# Tuning a minibinder against a Rhodococcus ATP-binding protein

A single tyrosine stands out among the leucines, histidines and acidic residues of a helical site on our target, an ATP-binding protein from Rhodococcus. The binder is a 79-residue miniprotein. All structures and outcomes here come from computation, not measurement.

Target sequence, possibly one domain of the protein: MLTDSNGTASFASGGIFFRGVRADPAYISDLRRAVRQWLEQLDVDDDRKHDVVLASYEALANAVEHAYDPGDASASLDFEATYLPLDHVLEVRVADHGCWHDADGSPSSRGHGLALIRGLATDVVITPSPQGTHVTIHWSL

Starting binder: SEERLRFILSFIVDNIDSISEEQAYLYISLLVSRIEAAGDVRAFPDFDPDKLRELVEDFRKNEDLEKAIEIIREILREQ

Predicted structure:
């Protein structure tokens, strides 16, 4: 399945990804539907599918809110969801190219989002780098 | 699972004063979808089935956040 925005979208048997997608709240809602459709093709428990959709949305929403100033035309996100059948793992990665303000601002407006993700997933790793922040979410299936 | 349902219900109530209406709508929509996917609310035996049914039916009909939150609080109060 392919979705169109200001970025590149691709769908493969083992995953779905969107690269260089405009960091726009309205588009993130469209991504949620695409992720759910991809998950429906997998032999994965329905409860787990719901967890993945909610956690993915939350990770995307946090990136939009924290990585960029409002109205930044250069703001873009990378999203990838991968099913790793040999490891029995489902992985979601959300990457931004901005600068997250997670120390001071997150708890007052969006800090609850990370707590939600941690409650829904097996593991969550946040990795800041000079090129932006990566959020990696894992589920053991 | 019932444990995951309890977590999401509690998360919504515990954070209601700090999340936006758009976030609340999304969380409640996904919660309702999860209950519907179970097919039968009696799959959640620790929760009052009439209240779970009321939450789903009212939200699908009215999309009233304030009422949905009230029903969620009632569901948790009965725990």
């Amino acid at each position: 399945m392919l979705t169109d925005s200001n970025g590149t979208a691709s769908f493969a048997s083992g995953g779905i990804f969107f690269r260089g997608v405009r960091a726009d709240p309205a588009y993130i809602s469209d991504l949620r539907r695409a992720v759910r459709q991809w998950l429906e093709q997998l032999d994965v428990d329905d409860d787990r599918k719901h967890d993945v959709v909610l956690a993915s949305y939350e990770a995307l929403a946090n990136a939009v809110e924290h990585a960029y100033d409002p109205g930044d035309a250069s703001a873009s996100l990378d999203f990838e969801a991968t099913y790793l059948p040999l490891d029995h793992v489902l992985e979601v990665r959300v990457a931004d190219h901005g600068c997250w303000h997670d120390a001071d601002g997150s708890p007052s407006s969006r800090g609850h989002g990370l707590a939600l993700i941690r409650g829904l997933a097996t593991d969550v790793v946040i990795t800041p780098s000079p090129q932006g922040t990566h959020v990696t979410i894992h589920w053991s299936l | 699972s019932e444990e995951r349902l309890r977590f999401i219900l509690s998360f919504i109530v515990d954070n209601i004063d700090s999340i936006s209406e758009e976030q609340a709508y999304l969380y409640i929509s996904l919660l309702v979808s999860r209950i519907e996917a179970a097919g039968d609310v009696r799959a959640f035996p620790d929760f009052d089935p009439d209240k779970l049914r009321e939450l789903v039916e009212d939200f699908r009909k009215n999309e009233d956040l304030e009422k949905a939150i009230e029903i969620i609080r009632e569901i948790l109060r009965e725990q």

Each step alters the parent sequence, meaning the best design so far, and is judged against it.

## Step 1: Q23R/R34Y

Q: In binder helix 2, Gln23 grazes target Glu58 and Arg110. Arg34 forms salt bridges with target Asp47 and Asp51, hydrogen-bonds to the Asp47 backbone and rests against His50. What follows from Q23R/R34Y?

A: Predicted binding is about the same, so the parent sequence stays. Arg23 pairs with target Glu58 and Glu65, while Tyr34 only packs against Asp47 and His50. Binder Ile8 also loses target Leu120. Gains and losses may cancel, but neither substitution is tested alone.

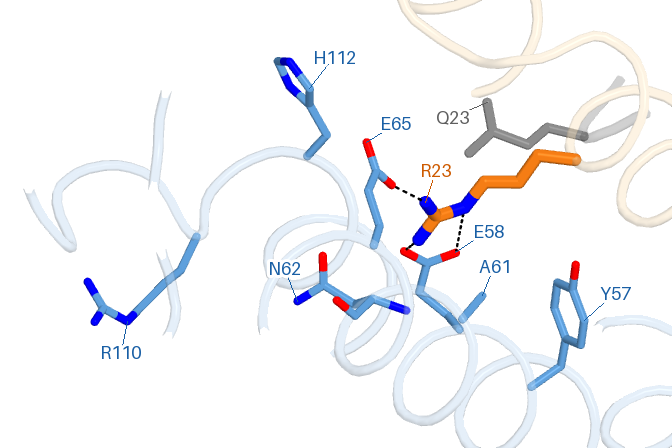
Q23R near target Glu58, Glu65 and Arg110, with the old side chain gray, the new one orange and target residues blue. Here and below, any dashes link polar atoms that lie close in one sampled model; some don't hold up in repeat predictions, and the text doesn't count them.

## Step 2: E66S

Q: Binder Glu66, in helix 4, has no lasting contact with the target. How does E66S fare?

A: The variant is level in silico and is not kept. Ser66 makes no steady contact either, so this charge seems unimportant to the interface.

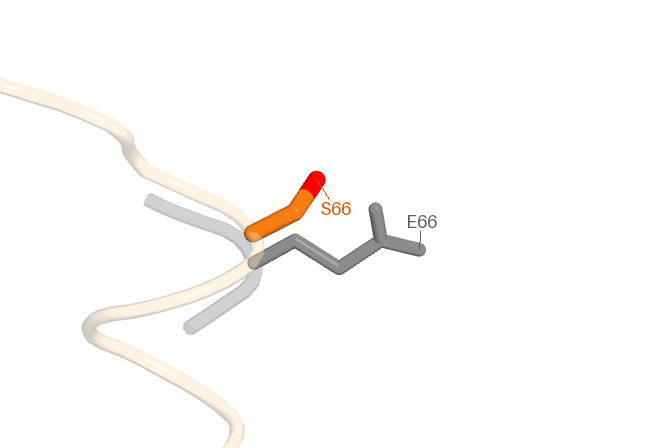
E66S, with no target residue close enough to draw.

## Step 3: L9M

Q: Leu9 lies in binder helix 1 without steadily touching the target. What does L9M do?

A: The prediction hardly moves, and leucine stays. Methionine, another hydrophobic residue of similar size, likewise finds no partner on the target.

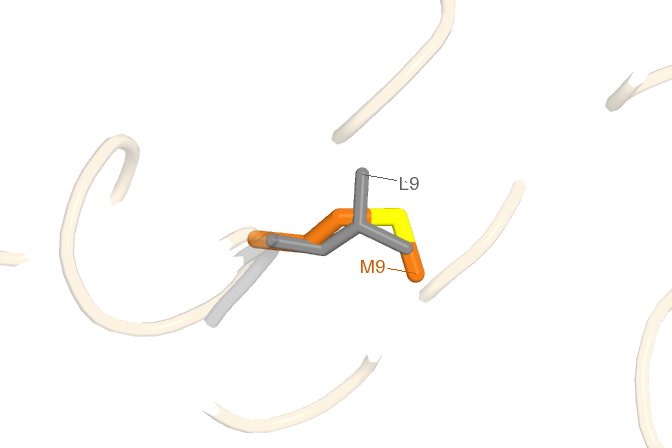
L9M, with no target residue within drawing range.

## Step 4: R4Y

Q: Arg4, in binder helix 1, packs and forms a salt bridge with target Asp51, but also lies near the like-charged target Arg48. What about R4Y?

A: It underperforms in silico and is dropped. Tyr4 cannot be placed reliably. Losing the attraction to Asp51 probably costs more than any relief from repulsion.

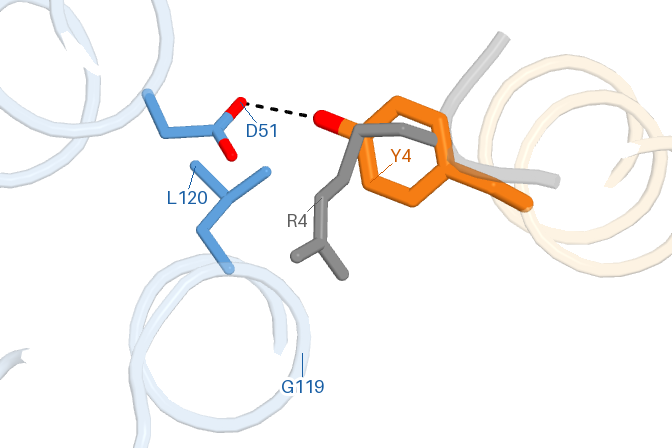
R4Y beside target Asp51, Gly119 and Leu120.

## Step 5: F11S

Q: Phe11, in binder helix 1, lies against target His112 and Leu116. How does F11S compare?

A: This is a poorer predicted binder, so phenylalanine stays. The modelled arrangement is uncertain, but a small polar serine is unlikely to cover the surface that the aromatic ring buries.

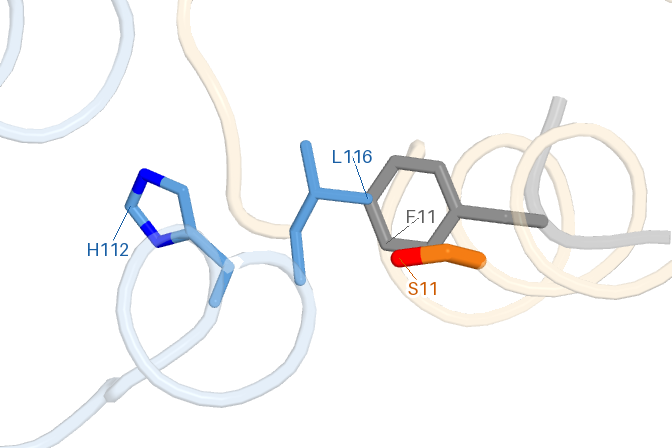
F11S near target His112 and Leu116.

## Step 6: L30T

Q: Leu30, in binder helix 2, packs against target Leu54. What happens with L30T?

A: The two designs are roughly tied in silico, and the parent sequence stands. The position of Thr30 is unreliable, however, so the tie is weak evidence that a shorter, more polar residue fits here.

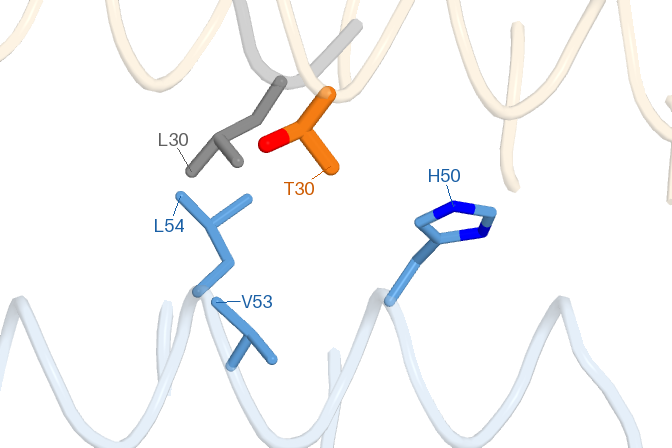
L30T near target His50, Val53 and Leu54.

## Step 7: F7R

Q: Phe7, in binder helix 1, covers target Leu116, Gly119 and Leu120. What is the effect of F7R?

A: The variant underperforms in silico and is set aside. No dependable geometry emerges for Arg7. This nonpolar patch probably offers nothing to compensate for burying a charge.

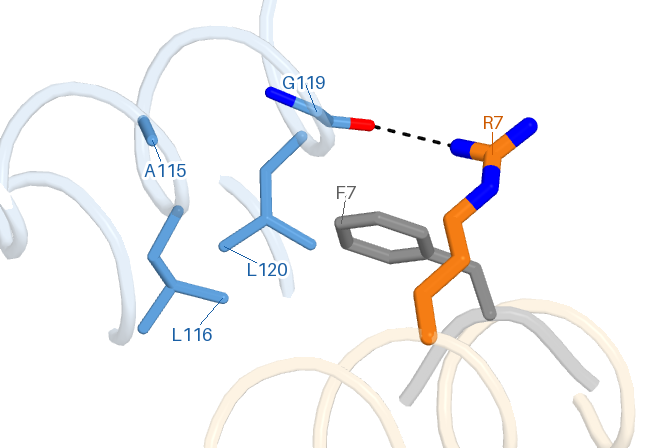
F7R facing target Ala115, Leu116, Gly119 and Leu120.

## Step 8: F7W

Q: F7W puts a larger aromatic ring where binder Phe7 meets target Leu116, Gly119 and Leu120. How does it fare?

A: Tryptophan gives a poorer predicted binder, and Phe7 remains. Its placement is uncertain too. With arginine and tryptophan both losing, the patch seems to select for size and shape as well as nonpolar character.

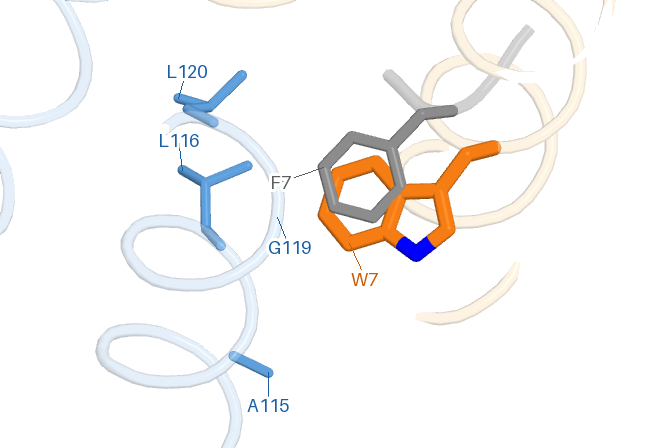
F7W facing target Ala115, Leu116, Gly119 and Leu120.

## Step 9: R4K/A37S

Q: Binder Arg4 pairs with target Asp51, and Ala37, in helix 2, just brushes target His50. What does R4K/A37S bring?

A: The pair outperforms in silico and becomes the parent sequence. Lys4 keeps the Asp51 salt bridge, still lies near Arg48, and adds packing against target Leu120. Ser37 packs against His50 and hydrogen-bonds to it. Preserving the charge while adding contacts plausibly helps, though the credit cannot be divided.

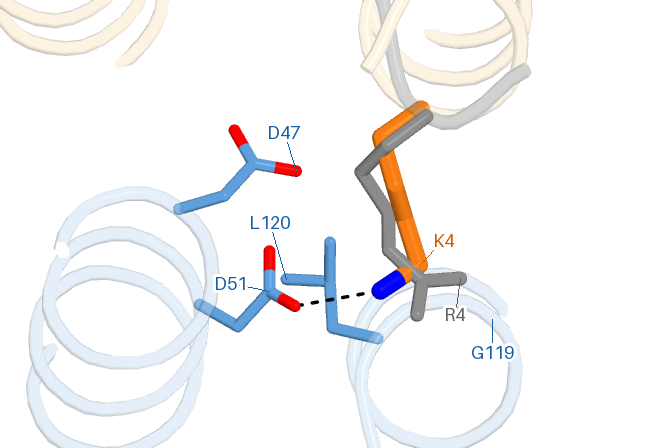
R4K near target Asp47, Asp51 and Leu120.

## Step 10: S1L

Q: Ser1, in the binder's opening loop, makes a backbone hydrogen bond to target Asp47. What results from S1L?

A: A poorer predicted binder results, so serine is retained. Leu1 packs against Asp47 without the hydrogen bond, and binder Phe7 loses target Leu120. A bulky hydrophobic group beside this carboxylate may shift the start of helix 1.

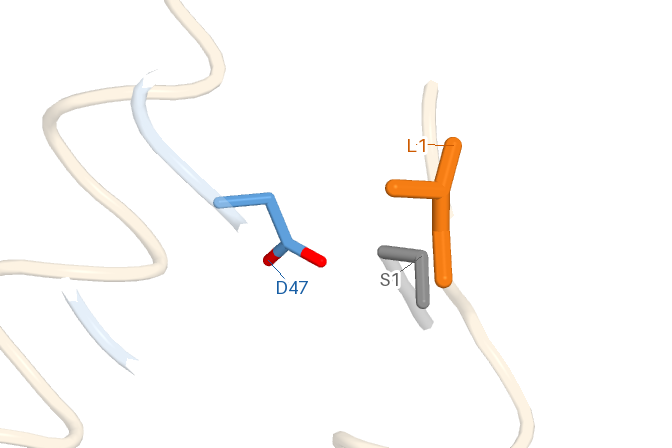
S1L beside target Asp47.

## Step 11: I19L

Q: Binder Ile19, in the loop after helix 1, only skims target His112 in the current parent sequence. How does I19L compare?

A: It underperforms in silico and is not adopted. Leu19 touches His112 just as lightly, while binder Ser37 stops packing against target His50. The local contacts do not explain the decline.

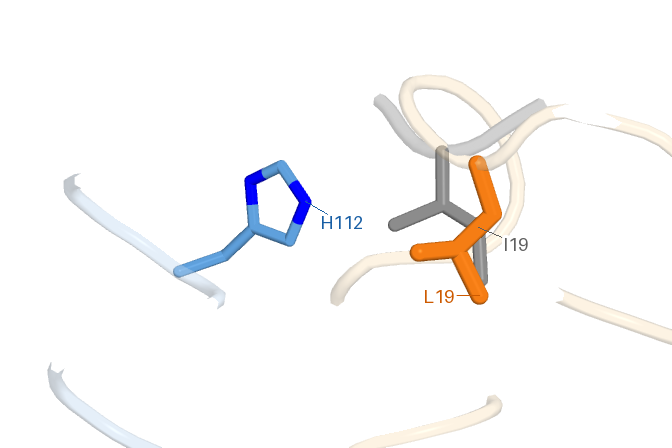
I19L near target His112.

## Step 12: Y25K

Q: Tyr25, in binder helix 2, has no steady partner on the target. What does Y25K do?

A: It yields a better predicted binder and is carried forward. Lys25 has no steady partner either, so contacts cannot account for the gain. An effect on the binder's own helix or overall charge is possible.

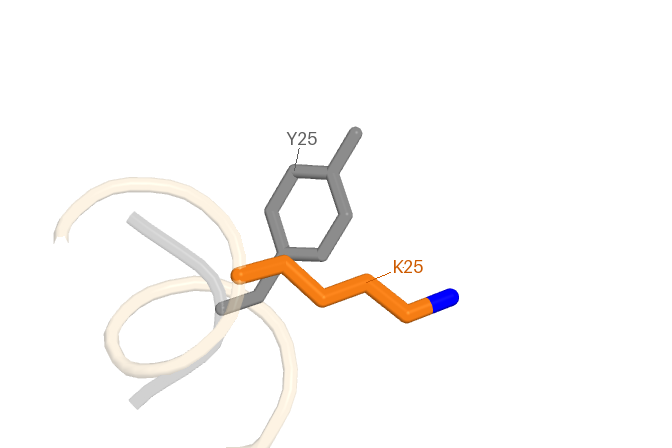
Y25K, with no target residue near enough to show.

## Step 13: L26V

Q: Leu26, in binder helix 2, now rests against target Arg32 and Tyr57. What follows from L26V?

A: Valine outperforms leucine in silico and joins the parent sequence. It keeps both contacts. Binder Leu30 gains packing against target Val53, while binder Arg34 loses its hydrogen bond to the target Asp47 backbone. A smaller nonpolar side chain may let helix 2 settle more snugly.

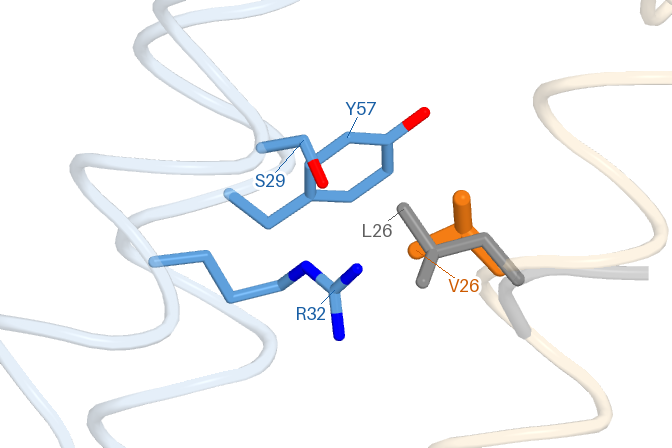
L26V near target Ser29, Arg32 and Tyr57.

## Step 14: Q23H

Q: Binder Gln23 now packs against target Tyr57. How does Q23H fare?

A: Predicted binding is essentially unchanged, and glutamine stays. His23 hydrogen-bonds to Tyr57 and touches target Ala61, but binder Val26 loses target Arg32. As in step 1, new polar contacts here come with no net gain.

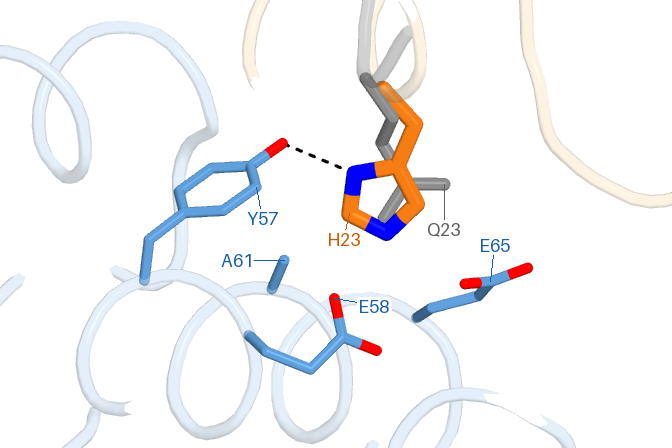
Q23H near target Tyr57, Glu58, Ala61 and Glu65.

## Step 15: I28V

Q: Ile28, in binder helix 2, makes no sustained contact with the target. What is the effect of I28V?

A: The designs are comparable in silico, so Ile28 remains. Val28 also stays out of the interface, and trimming one methyl group appears harmless.

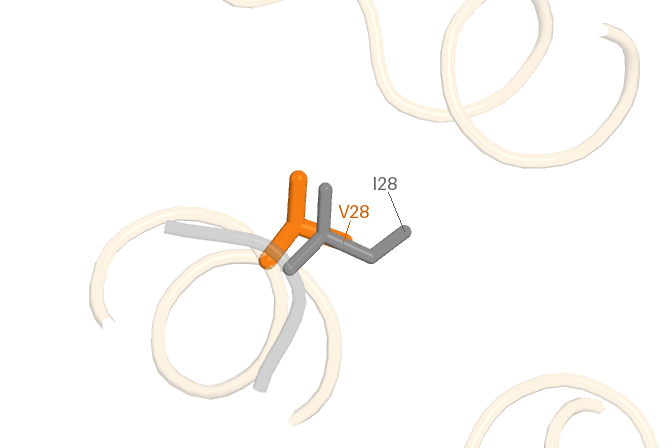
I28V, with no target residue close enough to appear.

## Step 16: N15T/V26S

Q: Asn15, in binder helix 1, packs against and hydrogen-bonds to target His112. Binder Val26 touches target Arg32 and Tyr57. What happens with N15T/V26S?

A: The combination is a poorer predicted binder and is discarded. Thr15 keeps the packing but not the hydrogen bond. Ser26 still touches Tyr57 and hydrogen-bonds to it, but loses Arg32, and binder Leu30 loses target Val53. Either the missing bond or the reduced packing could be responsible.

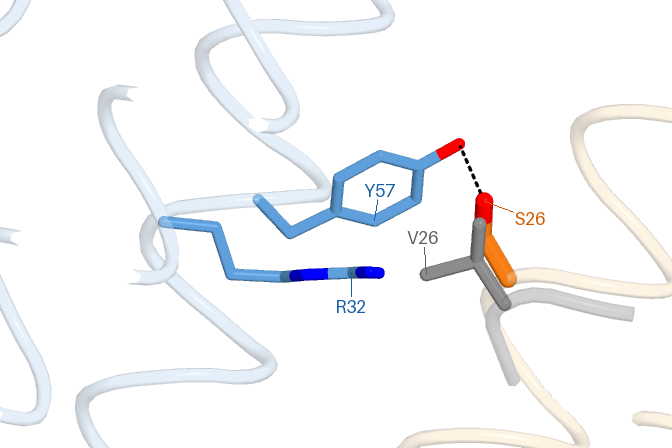
V26S near target Arg32 and Tyr57.

## Step 17: Y27Q

Q: Tyr27, in binder helix 2, lies against target Leu54, Tyr57 and Leu116 and hydrogen-bonds to Glu58. How does Y27Q compare?

A: It comes out about even in silico, and tyrosine stays. Gln27 hydrogen-bonds to Glu58 and packs against it, but gives up the ring's other contacts. The polar link may matter more than that packing.

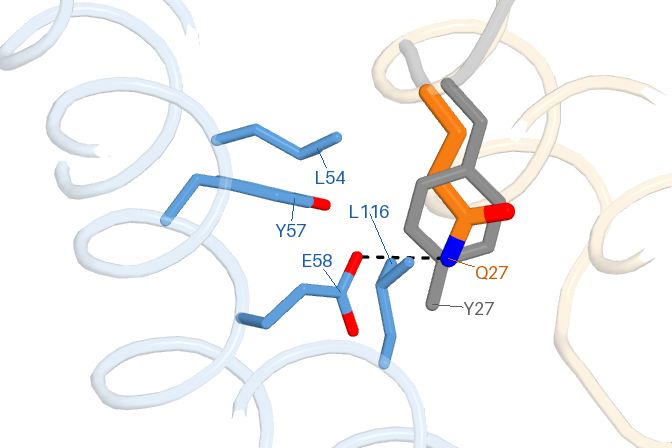
Y27Q among target Leu54, Tyr57, Glu58 and Leu116.

## Step 18: S37G

Q: Binder Ser37 packs against target His50 and hydrogen-bonds to it. What does S37G do?

A: There is little predicted difference, so serine is kept. Gly37 scarcely reaches His50, which suggests that the hydrogen bond is dispensable in this background. That hints at Lys4 as the contributor in step 9, without proving it.

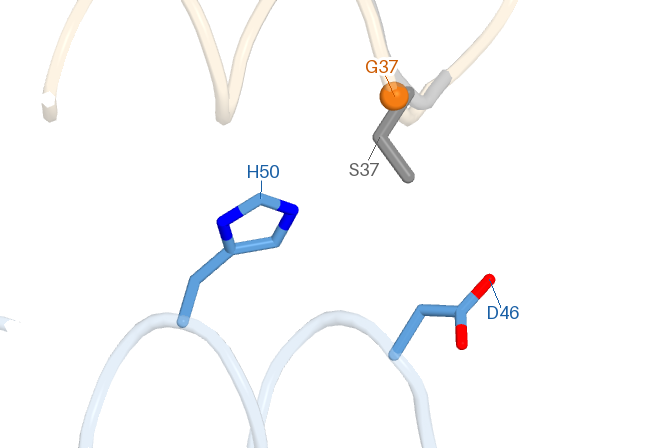
S37G near target Asp46 and His50.

## What the predictions favor

The best design carries R4K/Y25K/L26V/A37S. It is a far better predicted binder than the starting sequence, and its interface is modelled with confidence.

Final binder: SEEKLRFILSFIVDNIDSISEEQAKVYISLLVSRIESAGDVRAFPDFDPDKLRELVEDFRKNEDLEKAIEIIREILREQ

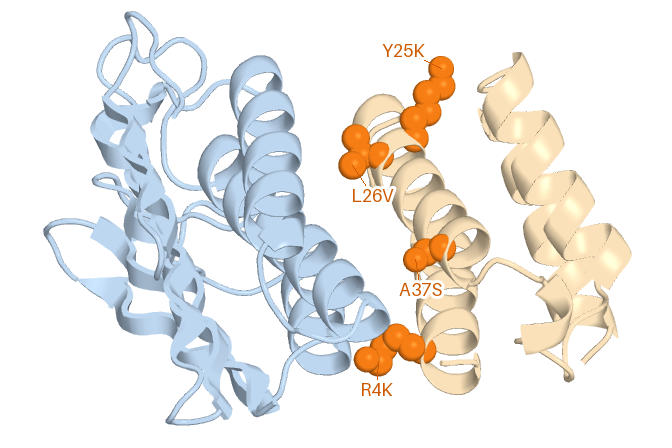
The final complex, with the target pale blue, the binder pale orange and the changed side chains as orange spheres.

On binder helix 1, the predictions favor phenylalanine at positions 7 and 11, covering the target surface formed by His112, Leu116, Gly119 and Leu120. Binder Ile8 adds packing against target Leu54 and Leu120, and binder Asn15 hydrogen-bonds to target His112. Position 4 suits a positive side chain facing target Asp51, and position 1 suits serine beside target Asp47.

On binder helix 2, they favor compact, nonpolar valine at position 26, against target Arg32 and Tyr57. Position 27 accepts either tyrosine or glutamine as a hydrogen-bond donor to target Glu58. Binder Leu30 covers target Val53 and Leu54, and binder Arg34 pairs with target Asp47 and Asp51, though neither is shown to be essential. Positions 23 and 37 appear tolerant, and lysine is preferred to tyrosine at 25 for reasons the contacts leave open.

The predictions argue against charge or extra bulk at binder position 7, serine at 11, tyrosine at 4, leucine at 1 or 19, and the combination N15T/V26S.